Reshaping a nanobody against an HrcA DNA-binding domain

The starting design is a 126-residue nanobody that rests its long CDR3 loop and one framework face against the target, a winged helix-turn-helix transcription repressor HrcA DNA-binding domain-containing protein from Haloarculaceae. Every structure and binding effect here is computed, and none has been measured.

Target sequence: MSLSPHTVLVTLCDRYDATEEPVAPDTVADLCGESPADVIRVLRSLCGTEFVVETDDGYRPTITAREFLRLNVELEDVVAVDVVDG

Starting nanobody: QVQLQESGGGLVQAGGSLTLSCAVSGLTSSTEYLGWFRQAPGKEREFVAAINVRKGKTYYTDSVKGRFTISRDNAKNTVFLQMNSLKPEDTAVYYCAALERVPDDDSYYEIGKFYWGQGTQVTVSS

Computed backbone of the complex, before any changes:
Amino acid sequence: MSLSPHTVLVTLCDRYDATEEPVAPDTVADLCGESPADVIRVLRSLCGTEFVVETDDGYRPTITAREFLRLNVELEDVVAVDVVDG
Amino acid sequence: QVQLQESGGGLVQAGGSLTLSCAVSGLTSSTEYLGWFRQAPGKEREFVAAINVRKGKTYYTDSVKGRFTISRDNAKNTVFLQMNSLKPEDTAVYYCAALERVPDDDSYYEIGKFYWGQGTQVTVSS
Repeated sequence: MSLSPHTVLVTLCDRYDATEEPVAPDTVADLCGESPADVIRVLRSLCGTEFVVETDDGYRPTITAREFLRLNVELEDVVAVDVVDG
Repeated sequence: QVQLQESGGGLVQAGGSLTLSCAVSGLTSSTEYLGWFRQAPGKEREFVAAINVRKGKTYYTDSVKGRFTISRDNAKNTVFLQMNSLKPEDTAVYYCAALERVPDDDSYYEIGKFYWGQGTQVTVSS
């Protein structure tokens, strides 16, 4: 089972674009079809970047994340690349 | 480690031009993008322009398209932002940035990490 940061980020951005409100991790998990624990882990990793902000009410994408996706910047090259030994 | 130092900021009248420079050192094969961001007081830092290091493709936020140009010198030690037709809403601290793929300790994938310069102030008066 492989949940990618790219999938989580796109899901978060799509939901946020529709509501303009921070998104609960359970909502992201439901939309991705993944467990909340796995989604929270990915969201926290994304918070270590310029792409996601944690708030009291959930998670939201940054302006940067939304612009990169809108512009088709190749986020998969920098967000969801599998790290394989070697 | 990537190191970035901006220069070229200042005060300019609306309609004017300014060139920002960023001295770059410590690039690795993991550096995917170089670019510029800006932050006005009380606002979230926002993307302005980027260049893909390997492919050379450039990206611009909509509000600067046709006015700003990102480029690199032949030695690839300097990134530039040419800003033309400046508007008061362009007033901000401009940051040079590098986006580098780094291993994420909690997963089997790399994630993007930004490295930032200290910023240079651009003020556009009406």

Numbering runs sequentially along each chain, without an antibody scheme. The nanobody's framework covers the target's T64, F68 and L71, while CDR1 and CDR2 reach target V73 and E74. CDR3 lies between the target helix bearing S45 and the stretch from V78 to V83. Each variant is built on, and compared with, the best design so far, called the template.

Q: What is Y33→S/D104→E/I111→L/F114→W likely to do to binding? Y33, in CDR1, contacts target V73 and E74. In CDR3, D104 hydrogen-bonds to target S45, I111 meets S45, L46 and T49, and F114 meets E50, F51 and F68.

A: Likely diminish it greatly. No reliable pose emerges, and the blame cannot be divided among the replacements.

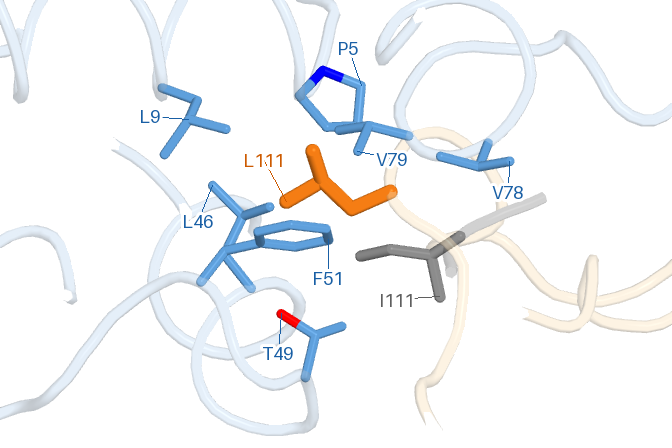
I111→L overlaid on the template's pose near target L46, T49 and F51, with the old side chain gray, the new one orange and the target blue. Throughout, dashed lines are the polar contacts of just the one model drawn; only those that persist from model to model count as bonds in the text.

Q: CDR3's E110 pairs its backbone with target V81 and leans on V83. With E110→Y, would the nanobody hold on more firmly?

A: No, much less firmly, by prediction. The model cannot place this variant with confidence, so no contacts explain the loss.

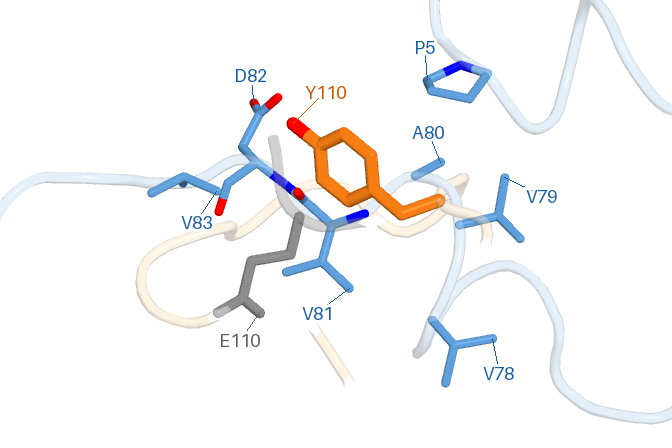
E110→Y overlaid on the template's pose beside target V81, D82 and V83.

Q: How would you describe the impact of E32→R/E100→A/Y109→F/E110→Y on binding? E32, in CDR1, touches target V78. In CDR3, E100 has no steady partner, Y109 meets target P5 and D82, and E110 meets V81 and V83.

A: Positive, according to the prediction, and this becomes the template. R32 forms a salt bridge with target D77, A100 grazes V78, and F109 nestles among P5, V42, S45 and V81. Y110 hydrogen-bonds to target D82 and pairs backbones with A80, while binder Y108 shifts its backbone pairing from target V83 to D82.

The loop has slipped by one residue along the target. Shedding three glutamates may also suit this acidic surface. No single replacement earns the credit, but Y110 evidently depends on its company.

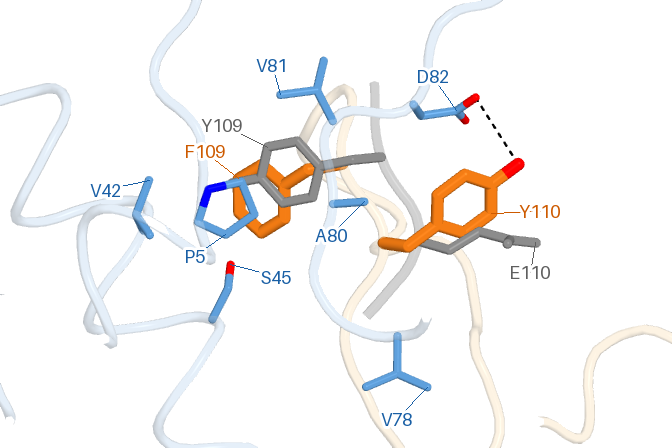
Y109→F/E110→Y among target P5, V42, S45, A80 and D82.

Q: Does R32→I/S107→D/Y108→D/I111→A hold the target more tightly? R32 bridges to target D77, S107 has no steady contact, Y108 meets V81 and D82, and I111 meets S45 and T49.

A: Seemingly not; its predicted grip loosens. I32 cannot form the salt bridge, D107 only brushes target R41 and S45, D108 keeps just its backbone bond, and A111 no longer reaches T49. Lost packing and added negative charge may both contribute.

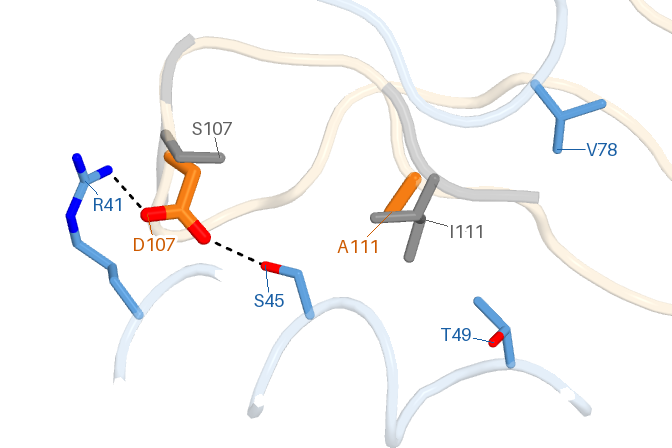
I111→A/S107→D near target R41, S45 and T49.

Q: I111 sits against target S45 and T49. Is I111→L predicted to strengthen or weaken binding?

A: Predicted to strengthen it, and the template takes on L111. Leucine contacts target P5 and S45, and binder R101 gains a salt bridge to target D77. Leucine branches farther from the backbone than isoleucine, which may fit this niche better.

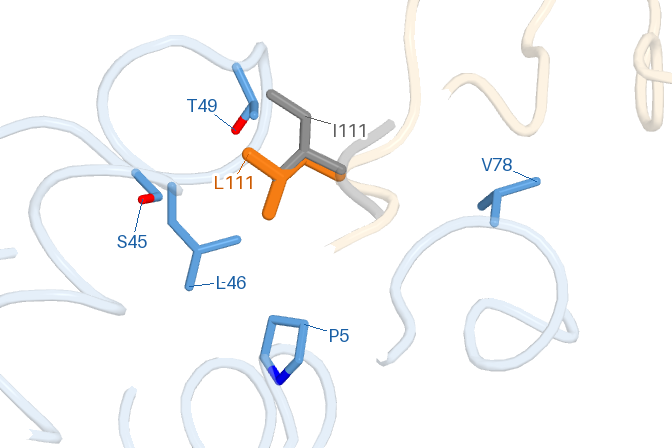
I111→L beside target P5, S45, L46 and T49.

Q: Y110 lies on target A80 and D82, hydrogen-bonding to both. What is Y110→E likely to do to binding?

A: Likely diminish it sharply. Glutamate barely reaches A80, and binder R32 and R101 lose their salt bridges to target D77. A negative charge near target D82 is probably unwelcome. The starting residue no longer suits the reshaped loop.

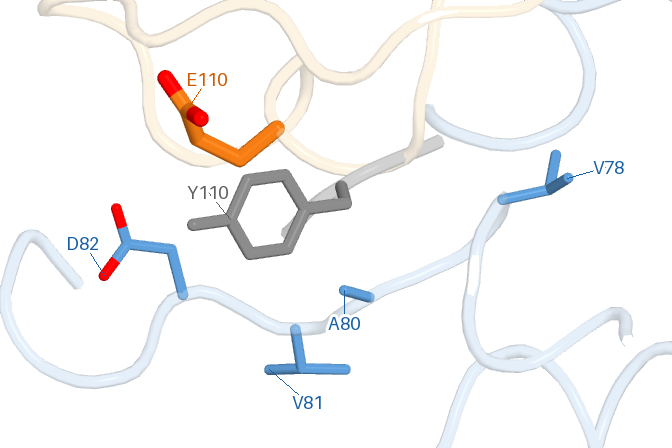
Y110→E near target A80, V81 and D82.

Q: CDR3's G112 pairs its backbone with target V78. With G112→D, would the nanobody hold on more firmly?

A: No, less firmly in the model. The backbone bond disappears, aspartate only skims target T49, F51 and L75, and binder R32 and L99 lose touch with V78. This tight, largely nonpolar spot probably accommodates a charged side chain poorly.

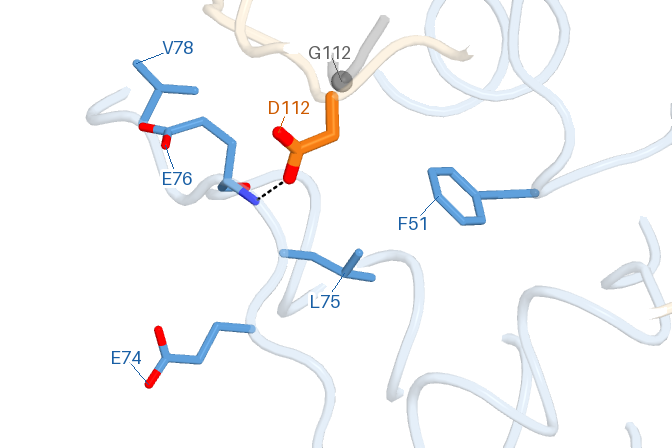
G112→D near target F51, L75 and V78.

Q: How would you describe the impact of K55→S/Y108→D/Y110→D/L111→I? K55, in CDR2, bridges to target E74. Y108 bonds to target D82, Y110 covers A80 and D82, and L111 meets P5 and S45.

A: Strongly negative, the prediction suggests. S55 has no steady partner, I111 touches only target T49, and the salt bridges to D77 vanish. Both aspartates keep their backbone bonds, so backbone pairing alone appears insufficient.

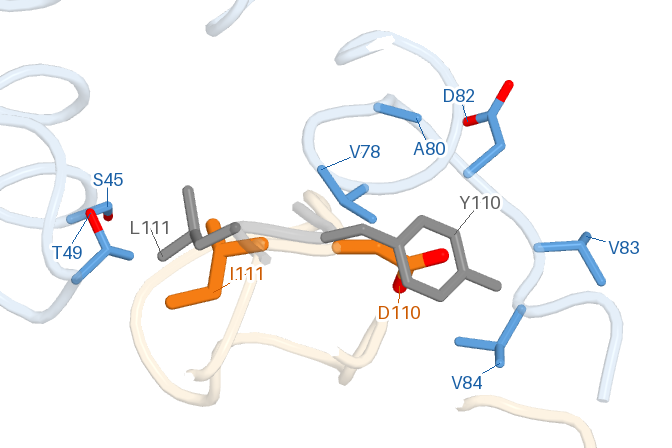
Y110→D/L111→I near target S45, T49, A80 and D82.

Q: R32 rests on target D77 and V78 and forms a salt bridge with the former. Does R32→K hold on more tightly?

A: Seemingly not; its predicted grip stays similar, and the template keeps arginine. Lysine touches only V78, and neither it nor binder R101 bridges to target D77. Those salt bridges therefore look dispensable, at least while the positive charge remains.

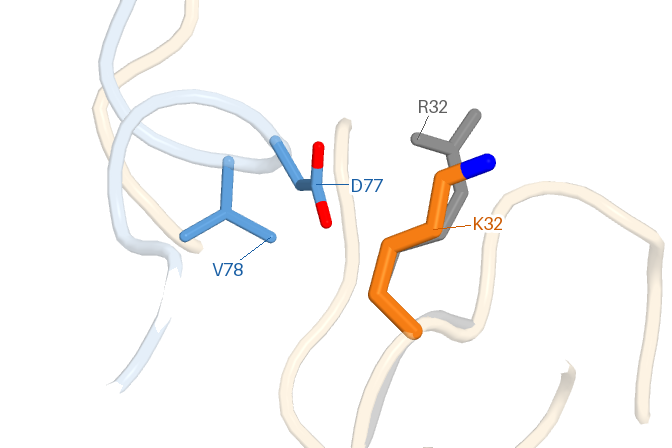
R32→K beside target D77 and V78.

Q: Is R32→K/Y33→H/L111→F/F114→Y predicted to strengthen or weaken binding? On the target, R32 meets D77 and V78, Y33 meets V73 and E74, L111 meets P5 and S45, and F114 meets E50, F51 and F68.

A: Predicted to weaken it severely, with no trustworthy pose. Since K32 is tolerated alone, suspicion falls on the other replacements or their combination.

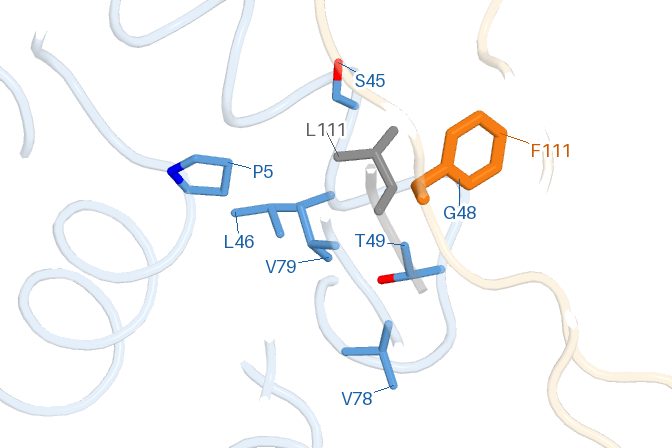
L111→F near target P5, S45, L46 and T49.

Q: Y33 lies against target V73 and hydrogen-bonds to the backbone of E74. What is Y33→R likely to do to binding?

A: Likely diminish it drastically; the model finds no convincing arrangement. Arginine might seem a match for nearby acidic residues, but tyrosine's flat ring and hydroxyl probably supply a fit that charge cannot replace.

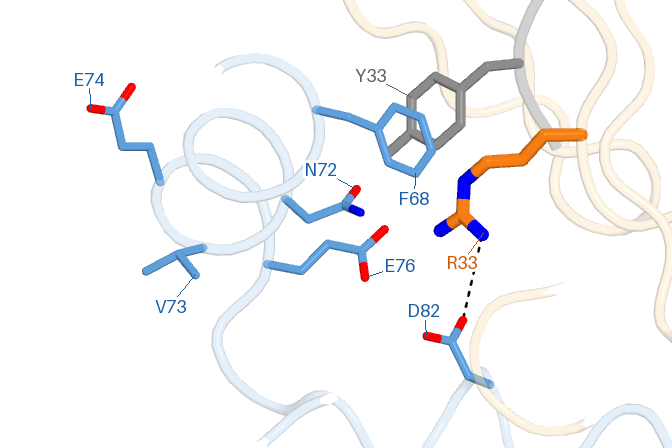
Y33→R near target F68, V73 and E74.

Q: L99, at the base of CDR3, touches target F51 and V78. With L99→I, would the nanobody hold on more firmly?

A: Yes, more firmly by prediction, and I99 joins the template. Isoleucine keeps V78 and trades F51 for F68, which binder F114 gives up. Binder W116 gains a hydrogen bond to target E50, and R101 gains one to the E76 backbone while losing its D77 salt bridge. The different branching seems to let the surrounding interface settle better.

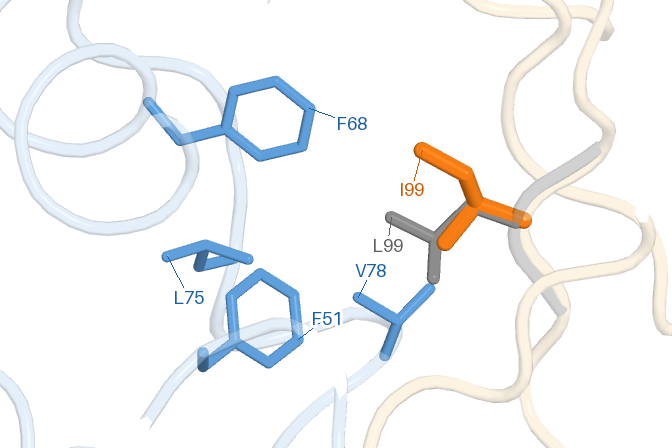
L99→I among target F51, F68, L75 and V78.

Q: How would you describe the impact of I99→M/Y110→F/G112→F/F114→R? On the target, I99 meets F68 and V78, Y110 spans A80 to D82, G112 bonds to V78, and F114 meets E50 and F51.

A: Very negative, most likely, as no dependable pose is predicted. Crowding at 112 or losing the ring at 114 could contribute, but neither is tested alone.

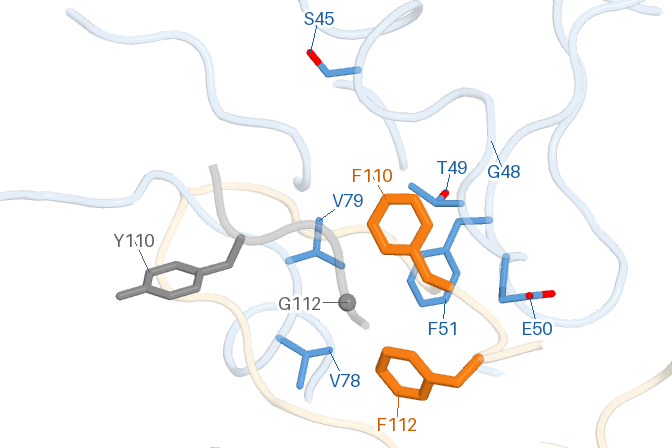
Y110→F/G112→F overlaid on the template's pose near target T49, F51 and V78.

Q: Does S107→D/Y110→K/L111→Y/G112→M hold on more tightly? S107 grazes target S45, Y110 spans A80 to D82, L111 now contacts P5, S45, L46 and T49, and G112 bonds to V78.

A: Seemingly not; its predicted grip loosens greatly. D107 has no steady contact, K110 loses tyrosine's hydrogen bonds, and Y111 touches only target T49. M112 keeps the backbone bond and adds contacts, but binder R32 and I99 leave target V78. The bulkier residues may be prying the loop out of place.

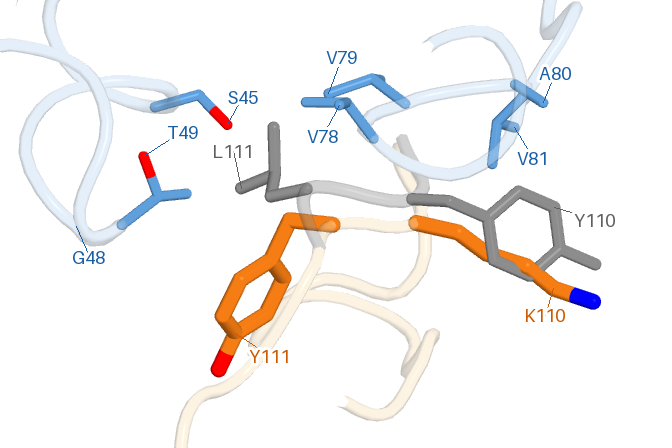
L111→Y/Y110→K near target S45, T49, V78 and A80.

Q: Is R32→H/P103→R/Y110→M/F114→R predicted to strengthen or weaken binding? R32 bridges to target D77, CDR3's P103 brushes D82, Y110 spans A80 to D82, and F114 meets E50 and F51.

A: Predicted to weaken it substantially. Without a credible pose the cause stays open, though added arginines evidently do not make up for whatever is lost.

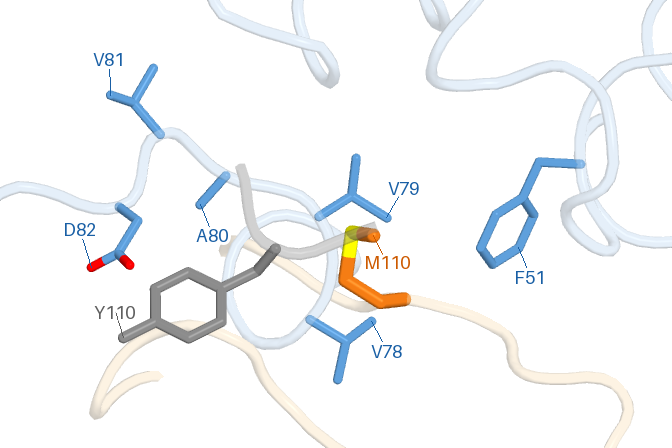
Y110→M overlaid on the template's pose near target A80, V81 and D82.

Q: What is A100→P/F109→L/Y110→F/L111→Q likely to do to binding? A100 grazes target V78, F109 sits among P5, V42, S45 and V81, Y110 spans A80 to D82, and L111 lies between P5 and T49.

A: Likely diminish it considerably. The pose shifts, with F110 taking over leucine's niche and Q111 left without a steady partner. L109 moves toward target R41, P100 brushes E74, and binder F37 loses target F68. Filling the niche from another position apparently cannot compensate for the disrupted pairing.

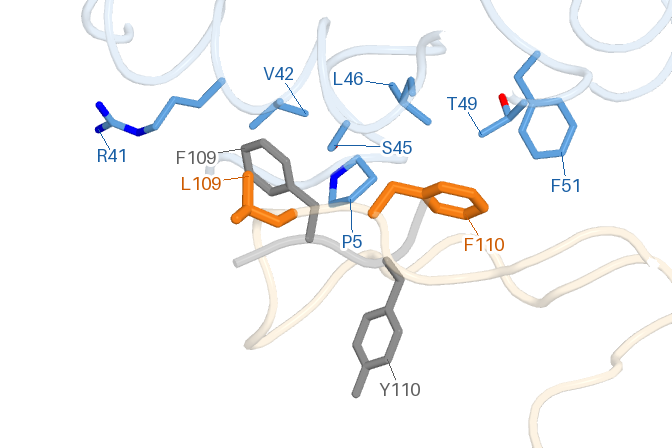
Y110→F/F109→L near target P5, V42, S45 and L46, with the old binder overlaid on the new pose.

Q: With R32→E/Y33→G/Y110→K/L111→Y, would the nanobody hold on more firmly? R32 bridges to target D77, Y33 meets V73 and E74, Y110 spans A80 to D82, and L111 lies between P5 and T49.

A: No, far less firmly by prediction, and its placement is uncertain. Removing both tyrosines from their sites and putting an acid near target D77 are plausible causes that cannot be separated.

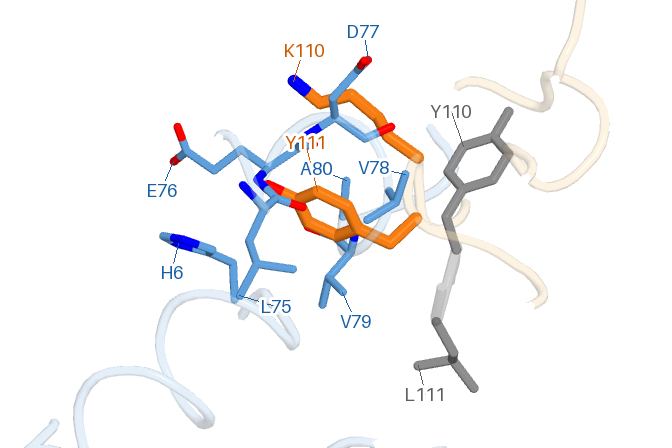
L111→Y/Y110→K overlaid on the template's pose near target D77, V78 and A80.

Q: L111 rests against target P5, S45, L46 and T49. How would you describe the impact of L111→D?

A: Strongly negative in the prediction. Aspartate hydrogen-bonds to S45 and still touches T49, but abandons P5 and L46, and binder W116 loses its hydrogen bond to target E50. The new bond probably cannot repay the cost of putting a charge in a nonpolar niche.

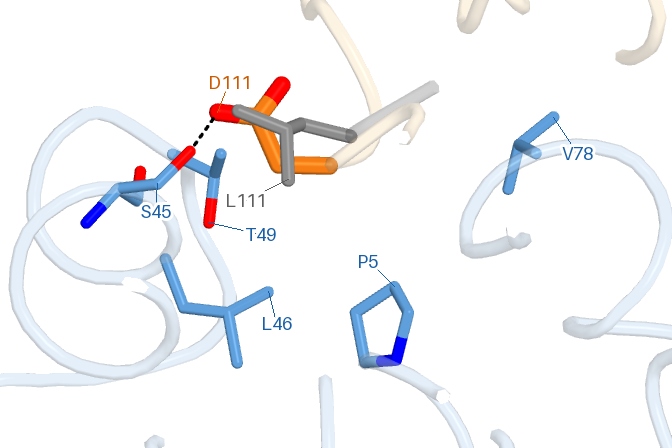
L111→D beside target P5, S45, L46 and T49.

The best design overall carries E32→R/L99→I/E100→A/Y109→F/E110→Y/I111→L. It is predicted to bind far better than the start, with a confidently modelled interface.

Final nanobody: QVQLQESGGGLVQAGGSLTLSCAVSGLTSSTRYLGWFRQAPGKEREFVAAINVRKGKTYYTDSVKGRFTISRDNAKNTVFLQMNSLKPEDTAVYYCAAIARVPDDDSYFYLGKFYWGQGTQVTVSS

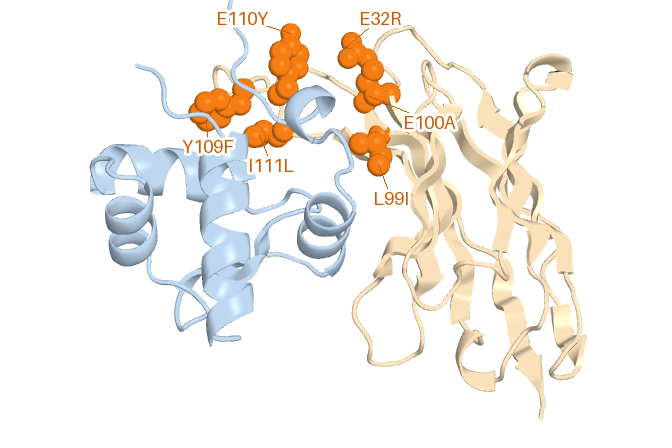
The final complex, with the target pale blue, the binder pale orange and the side chains that differ from the start as orange spheres.

So what does this target want? The predictions favor a CDR3 whose backbone pairs with target V78, A80 and D82 through binder positions 112, 110 and 108. Branching matters: leucine is preferred at 111, against target P5 and L46, and isoleucine at 99, against F68 and V78. Glycine suits 112. Tyrosine suits 110, but only in the loop that arrives with R32, A100 and F109, the last lying against target P5 and V42.

The predictions also favor keeping binder Y33 against target V73 and E74, while arginine and lysine serve about equally at 32. Binder F114 and W116 cover target E50, and framework F37 and F47 cover target F68, though none of these is tested alone. In the improved loop, avoid acidic side chains at 110, 111 and 112, and be wary of extra bulk at the last two. Shape and nonpolar fit appear to count for more here than any particular salt bridge to target D77.